Mutating a minibinder against an Actinomycetes acetyltransferase

The target is an acetyltransferase from Actinomycetes: MTVTLREITDDNRAAVLALRTTPDQERFVTSVEDSLDEAADHPEGNPWYRAVYDDDDPVGFVMLSWDVAPRPPDINGPWFLWKLLVDHRSQGRGYGREVVRQVVEIVREHGGTELLTSHVPGDGSPAGFYARLGFVPRGDLDPEGEIILRLLVWR

The starting minibinder is: MDVLERLGIDFELFRDKDDDGNPAYVLVAVYDGRTRVEHLTPEDELFPRLKELFEFVPNEYDPNIYQVRSRDPDADPEEALEAFLFVYDRYLR

The predicted pose of the binder on its target:
């Protein structure tokens, strides 16, 4: 498994837009198309996004809020894992864990001490996925009602 | 605020499922700038010890998340820390 984060270009856009989760996951995981629309609508979040590849195969999508000074309640921290999607056919292979590992490396290289994220609460949520990676609740919700989680970034 | 929180400890239990859909749990502790994570089955020997030393308080927003708190909110901080470290040092990696 050789996971890389690649820019979305005219050459790969259609393949990346075709990545999707199952219907049961859609209330927890934003589609690639909707994520890109959200990035365009919210430049204040300084979105940074990439397609996730295993060798030459697109398997997922990741979006960060990149080094944005906190402005609660809408902007929670410098480093926020804003969107994470792994295609349903590629799930259970460790791609999500490896993406988060690489994001943590990015945060550490830029002097960050924590990575934030959020999720919709409820059965079927990604809470267990984030817990297995060491995220814990910060203790609050964002304005959209998502639980905010934090992960310490080690040096 | 719980005594563990005042000591700078995050201690959380997540209800989860394994690959076969069976009940599973993830215990996460953040203390002294480190995060330790342990995966548990319902039959894990750690559960009786956790229930003896702590209480599990459901997260207000997600029933799959529990804060692990001292049973006595007014516990002596040193005693609360000793109970936490017994689990942290012995059972978490």
């Amino acid at each position: 498994m050789t996971v890389t984060l690649r820019e979305i270009t005219d050459d790969n856009r259609a393949a990346v837009l075709a990545l999707r989760t199952t219907p049961d996951q859609e209330r927890f995981v934003t589609s690639v198309e909707d994520s890109l629309d959200e990035a365009a609508d919210h430049p204040e979040g300084n979105p940074w996004y990439r397609a996730v590849y295993d060798d030459d195969d697109p398997v997922g999508f990741v979006m960060l809020s990149w080094d944005v000074a906190p402005r609660p309640p809408d902007i929670n921290g410098p480093w926020f894992l804003w969107k994470l999607l792994v295609d349903h056919r590629s799930q259970g292979r460790g791609y999500g864990r490896e993406v988060v590992r690489q994001v943590v490396e990015i945060v550490r290289e830029h002097g960050g001490t924590e990575l934030l994220t959020s999720h919709v609460p409820g059965d079927g949520s990604p809470a267990g996925f984030y817990a297995r990676l060491g995220f814990v609740p910060r203790g609050d919700l964002d304005p959209e009602g998502e639980i905010i989680l934090r992960l310490l970034v080690w040096r | 605020m719980d005594v563990l929180e005042r000591l700078g400890i995050d201690f959380e239990l997540f209800r989860d499922k394994d690959d076969d859909g069976n009940p599973a749990y993830v215990l996460v502790a953040v203390y002294d700038g480190r995060t330790r994570v342990e995966h548990l089955t319902p039959e894990d020997e750690l559960f009786p010890r956790l229930k003896e030393l702590f209480e599990f308080v459901p997260n207000e927003y997600d029933p799959n998340i529990y804060q692990v708190r001292s049973r006595d909110p007014d516990a002596d901080p040193e005693e609360a820390l000793e109970a936490f470290l017994f689990v942290y040092d012995r059972y978490l990696r």

Every structure here, and every gain, loss or tie, is a computed estimate rather than a measurement.

1. What does N59L do in a loop of the starting design? It is expected to hurt. The binder's N59 only grazes the target's P137 and I147, while leucine settles against P137. That added contact does not explain the loss, though this loop may suit a small polar side chain better. The starting sequence remains the working design.

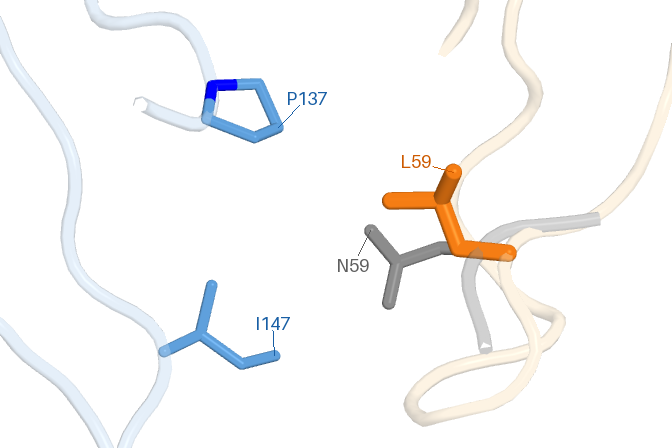
N59L near the target's P137 and I147, with the old side chain gray, the new one orange and target residues blue. Only one of the repeated predictions is pictured each time, with dashes for its possible hydrogen bonds; a bond that most other predictions lack is treated as absent in the text.

2. How does V37Q/Y61W compare? This mutant is a poorer predicted binder and is set aside. On the binder's third strand, glutamine turns a marginal position into one that rests on the target's R132 and hydrogen-bonds to its backbone. In a loop, tryptophan keeps tyrosine's contacts with target residues L141 and I147 and adds G139 and D140. Both touch more of the target, so the contacts leave the decline unexplained.

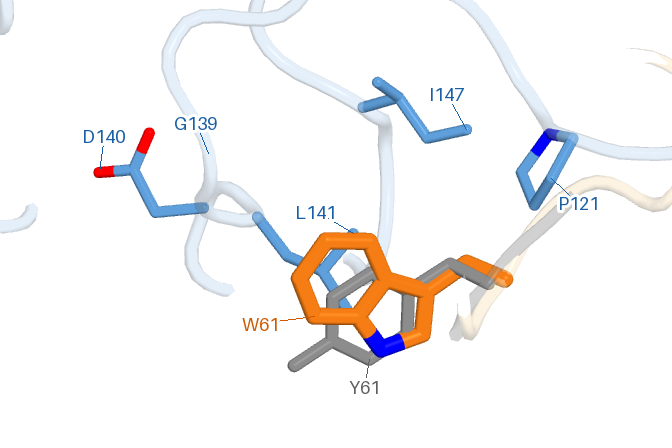
Y61W with the target's P121, G139, D140, L141 and I147.

3. What follows from the two loop mutations G33K/N64H? They are expected to hurt badly and are dropped. The binder's G33 lies just within reach of the target's L152 and W154, and its N64 hydrogen-bonds to the target's D123. The mutant cannot be placed reliably on the target. Lysine may crowd the glycine's spot or strain its loop, but histidine could also be responsible.

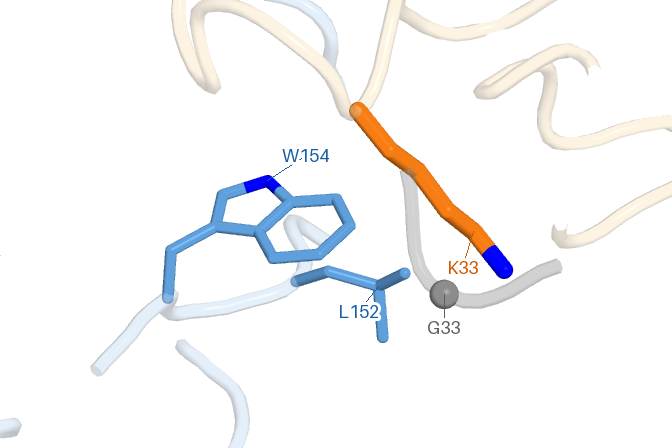
G33K laid onto the earlier design's pose, beside the target's L152 and W154.

4. What about Y61K? It gives a better predicted binder, which becomes the working design. Tyrosine lies against the target's L141 and I147, whereas lysine lies against P121 and L141. Elsewhere, the binder's F14 loses its contact with A127, and its D62 loses I147. The contacts offer no clear reason for the gain, but a slim, flexible side chain may fit this loop more easily than an aromatic ring.

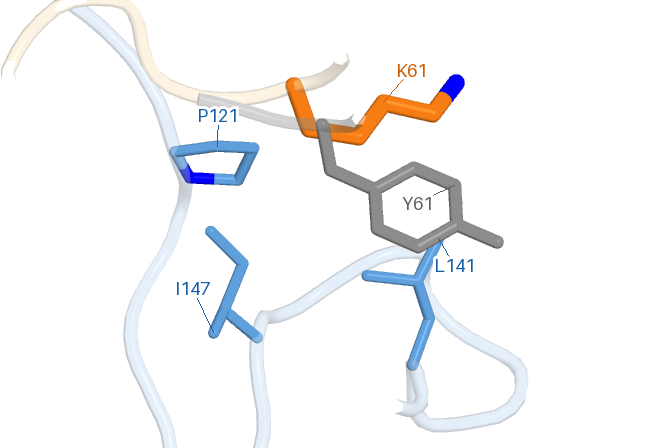
Y61K among the target's P121, L141 and I147.

5. Does N64V make a difference? Predicted binding stays about level, so asparagine is kept. In the working design's model, this loop residue only brushes the target's G122 and D123, and valine sits more closely against D123. The binder's R15 gains a salt bridge to D123, its F14 and D62 recover their lost contacts, and its K61 leaves P121. A polar side chain seems optional at 64.

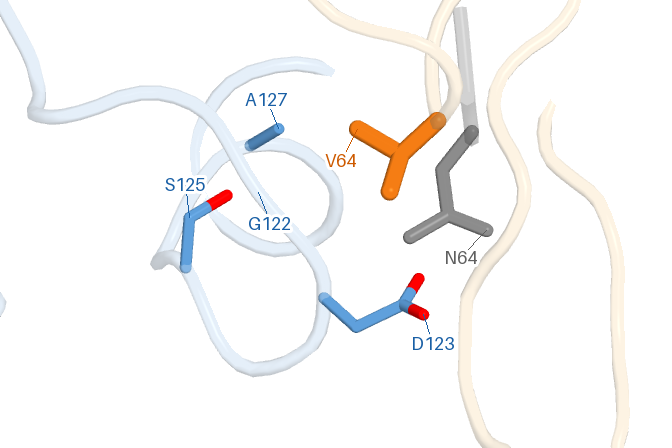
N64V with the target's G122, D123, S125 and A127.

6. How does H39E/L46V fare? The pair is expected to help and joins Y61K in the working design. On the binder's third strand, histidine rests against the target's R132, while glutamate forms a salt bridge with it. Position 46, in the second helix, has no lasting target contact as leucine or valine. The binder also gains a backbone hydrogen bond from K17 to R132, and F14 returns to A127. Pairing opposite charges is a plausible benefit, but the two mutations arrive together, so neither can take the credit.

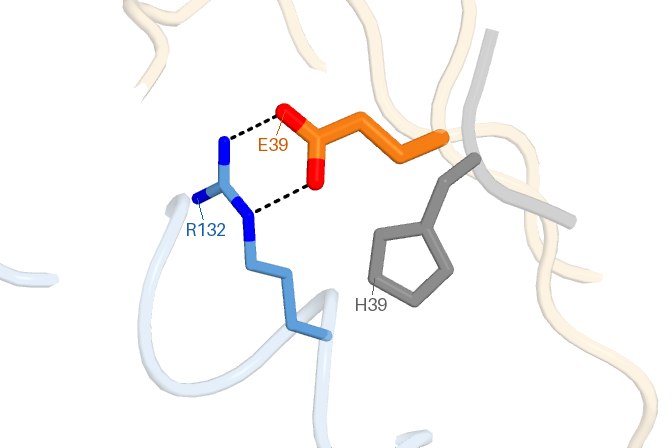
H39E beside the target's R132.

7. What happens with D32L/N59Q? The result is a much poorer predicted binder, with no dependable placement on the target, and it is discarded. Both binder positions are in loops: D32 makes no persistent contact, and N59 only skims the target's I147. So little contact cannot explain so large a loss. These short polar residues may help shape the binder's own loops.

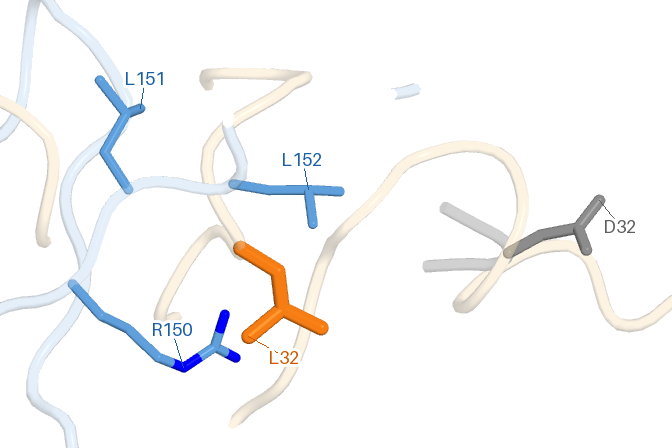
D32L laid onto the earlier design's pose, near the target's R150, L151 and L152.

8. And if two aspartates become arginines, in D16R/D62R? This is expected to hurt severely, and both aspartates stay. D16, on the binder's first strand, lies against the target's G128 and forms a salt bridge with R132. The loop residue D62 rests on the target's P121 and hydrogen-bonds to the backbone of G122. No trustworthy complex emerges for the mutant. Arginine at 16 would face a like charge, and at 62 it may be too bulky.

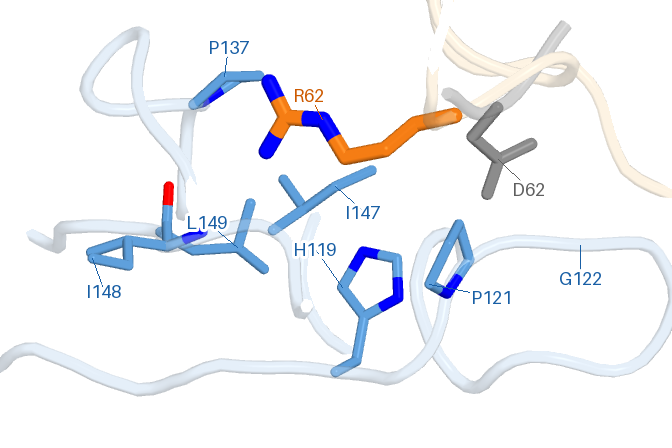
D62R laid onto the earlier design's pose, with nearby target residues including H119, P121, G122 and I147.

9. What is the effect of A24V, on the binder's second strand? It is expected neither to help nor to hurt much, and alanine is retained. Both side chains sit at the edge of reach of the target's R132, so the extra bulk adds little. The backbone hydrogen bond from the binder's K17 to R132 disappears, which suggests that it is dispensable.

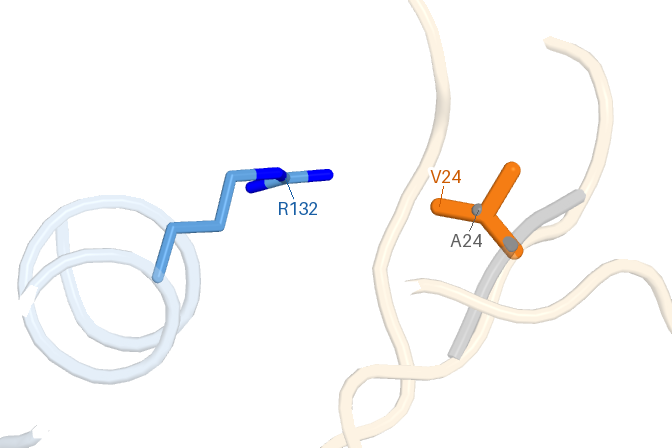
A24V near the target's R132.

10. Where does E39V leave the design? It is about as good a predicted binder as before, and E39 stays. Valine gives up the salt bridge to the target's R132 and makes a nonpolar contact with that residue instead. The charge pair therefore seems unnecessary, which weakens it as an explanation for the gain from H39E/L46V. Valine's liking for strands may also compensate.

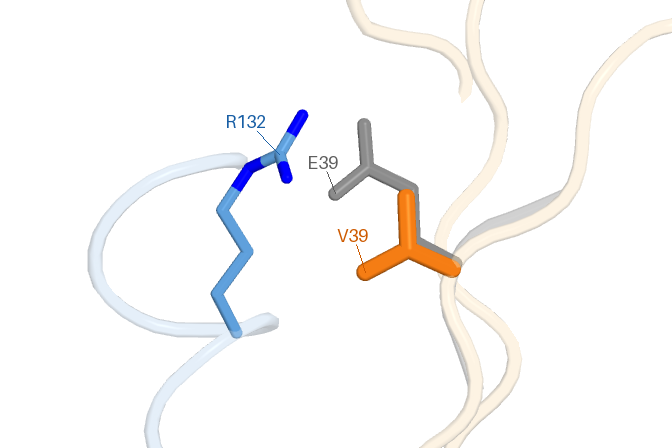
E39V beside the target's R132.

11. What comes of D10E/G33K? It makes a far poorer predicted binder and is not kept. D10, on the binder's first strand, touches the target's V136 and forms a salt bridge with R150. Glutamate has the same charge but holds neither contact. Lysine at 33 presses against the target's W154, which glycine only grazes, and the binder shifts position. G33K has now appeared in two large losses, making it a suspect, though it is not tested alone.

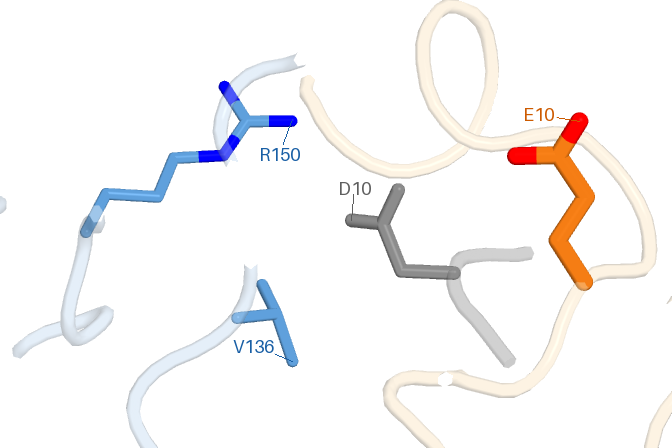
D10E with the target's V136 and R150.

12. How about D16L/E39R? These mutations are expected to hurt greatly and are left out. The binder's D16 and E39 both form salt bridges with the target's R132, and the mutant has no credible bound arrangement. Leucine removes one negative charge and arginine reverses the other, probably making this face of the sheet unwelcoming to R132. Their separate shares are unknown.

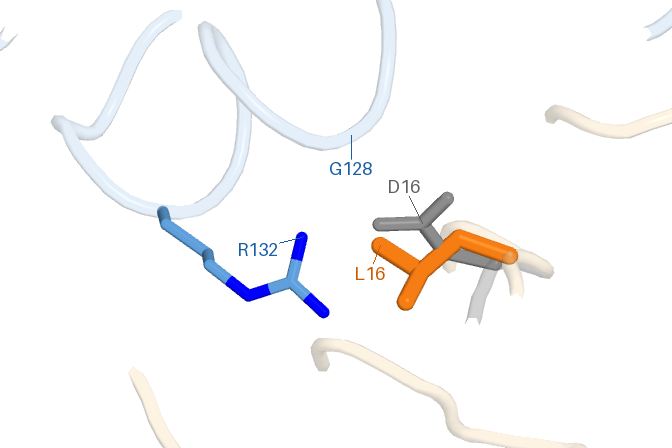
D16L laid onto the earlier design's pose, near the target's G128 and R132.

13. What does swapping acids for amides do, in D10N/D32N? Predicted binding hardly changes, and the working design stands. The binder's N10 still touches the target's V136 but loses the salt bridge to R150. Position 32 remains without regular contact. Neither negative charge appears necessary, at least when the replacements keep a similar size and polarity.

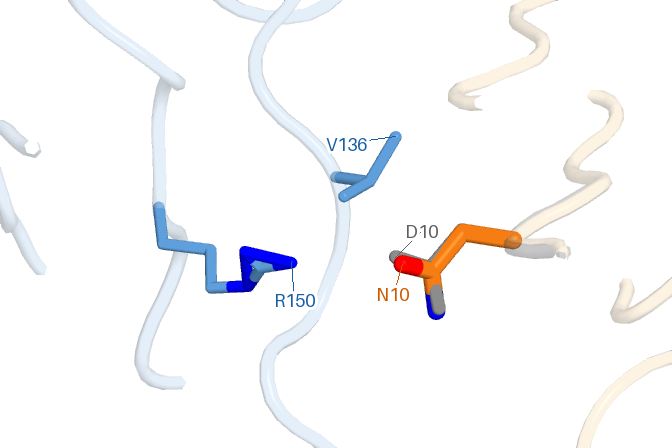
D10N with the target's V136 and R150.

14. What about a smaller residue there, with D10S? The mutant is a comparable predicted binder, so D10 remains. Serine scarcely reaches the target's V136 or R150, giving up both the close contact and the salt bridge. Position 10 thus seems to contribute little, which points further toward G33K as the trouble in mutant 11, without clearing the longer glutamate.

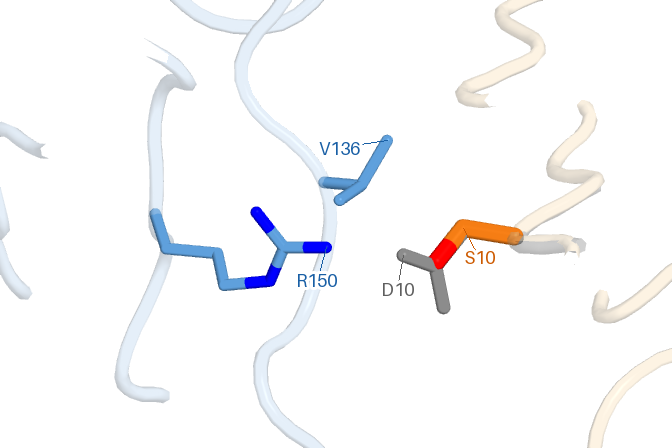
D10S near the target's V136 and R150.

15. What happens when K61G removes a side chain altogether? The expected effect is roughly neutral, and lysine is kept. In the current model, the binder's K61 lies against the target's P121, L141 and I147, all of which glycine only brushes. Since glycine does about as well, the benefit of Y61K may come more from removing tyrosine than from anything lysine adds.

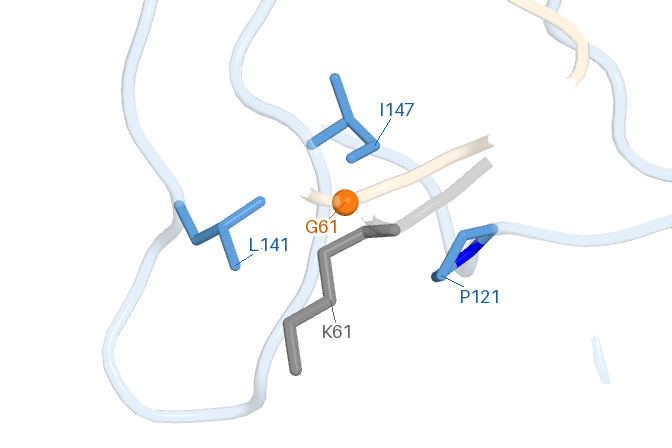
K61G among the target's P121, L141 and I147.

16. How do the strand mutations D16E/V30A turn out? They yield a much poorer predicted binder and are not adopted. Glutamate keeps the salt bridge to the target's R132 but loses G128. The binder's V30 covers the target's V136 and L152, whereas alanine only skims L152. The binder's E39 adds contact with R132, and its K17 loses the backbone hydrogen bond. Thinner hydrophobic packing, an overlong acid or both could be responsible; keeping the charge at 16 is not enough here.

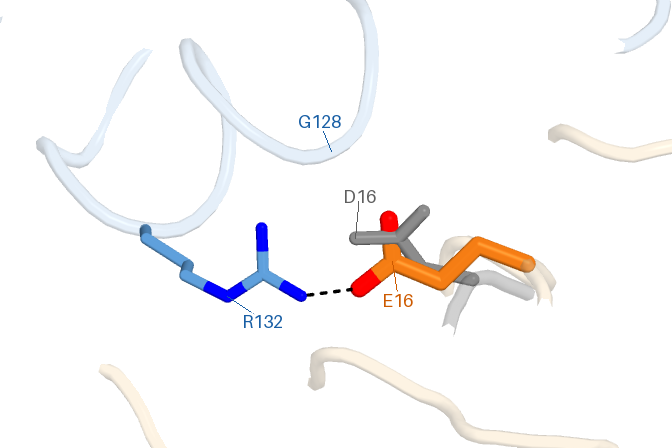
D16E with the target's G128 and R132.

17. What do the loop mutations G33I/D62H do? They are expected to hurt heavily, and the working design is unchanged. The mutant finds no convincing position on the target. Branched isoleucine replaces the glycine near the target's L152 and W154, and histidine replaces the aspartate that meets P121 and the G122 backbone. Either could disturb a close fit, and both positions have figured in earlier large losses.

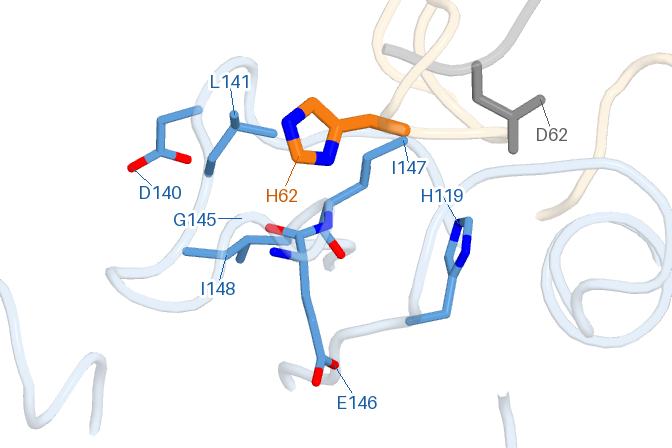
D62H laid onto the earlier design's pose, with target residues including H119, L141 and I147.

18. Does I65L, on the binder's fifth strand, change anything? Predicted binding is much the same, so isoleucine stays. It lightly touches the target's H119, A127, P137 and I147, while leucine makes firmer contact with I147 alone. Either hydrophobic shape appears to fit.

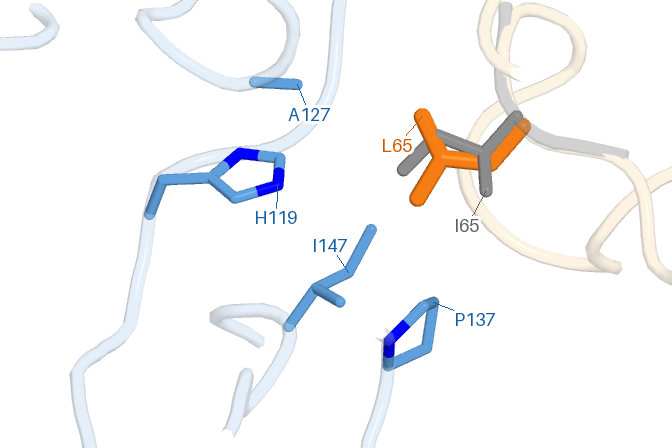
I65L among the target's H119, A127, P137 and I147.

The best design overall is mutant 6, which carries H39E/L46V/Y61K. It is a far better predicted binder than the starting design, and its interface is modelled with confidence.

Its sequence is: MDVLERLGIDFELFRDKDDDGNPAYVLVAVYDGRTRVEELTPEDEVFPRLKELFEFVPNEKDPNIYQVRSRDPDADPEEALEAFLFVYDRYLR

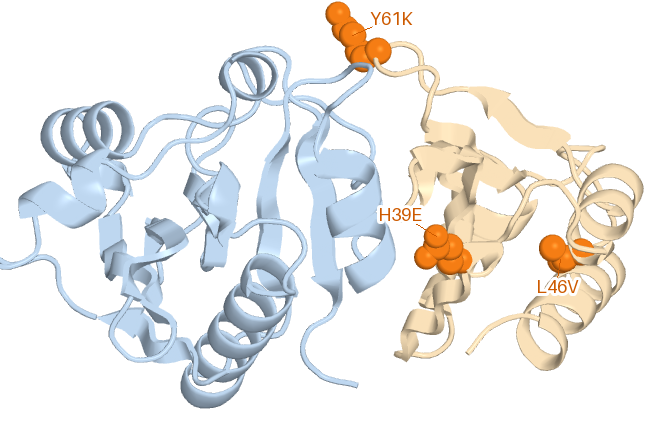
The final complex, with the target pale blue, the binder pale orange and the side chains that differ from the start as orange spheres.

What does this target want from a binder? The predictions favor a sheet whose hydrophobic side chains cover the target's surface from A127 to P137. The binder's F14 meets A127, A131 and P137, and its V26, V28 and V30 spread over A131, R132, G134, V136 and L152. Binder residues E12, T35 and V37 fill out this face. Most of these roles are read from the models rather than tested by mutation.

Around the target's R132, the predictions favor aspartate at binder position 16 and glutamate or valine at 39. In the binder's loops, they favor lysine or glycine over tyrosine at 61, asparagine over leucine at 59, glycine at 33 and aspartate at 62. Positions 10, 24, 64 and 65 tolerate modest changes, and the salt bridge to the target's R150 appears optional.

The changes to avoid are positive charge facing R132, a smaller side chain at 30, bulk at 33 or 62 and replacement of D16. Each is seen only in a double mutant, so these warnings are inferences. More contact with the target does not by itself make a better predicted binder.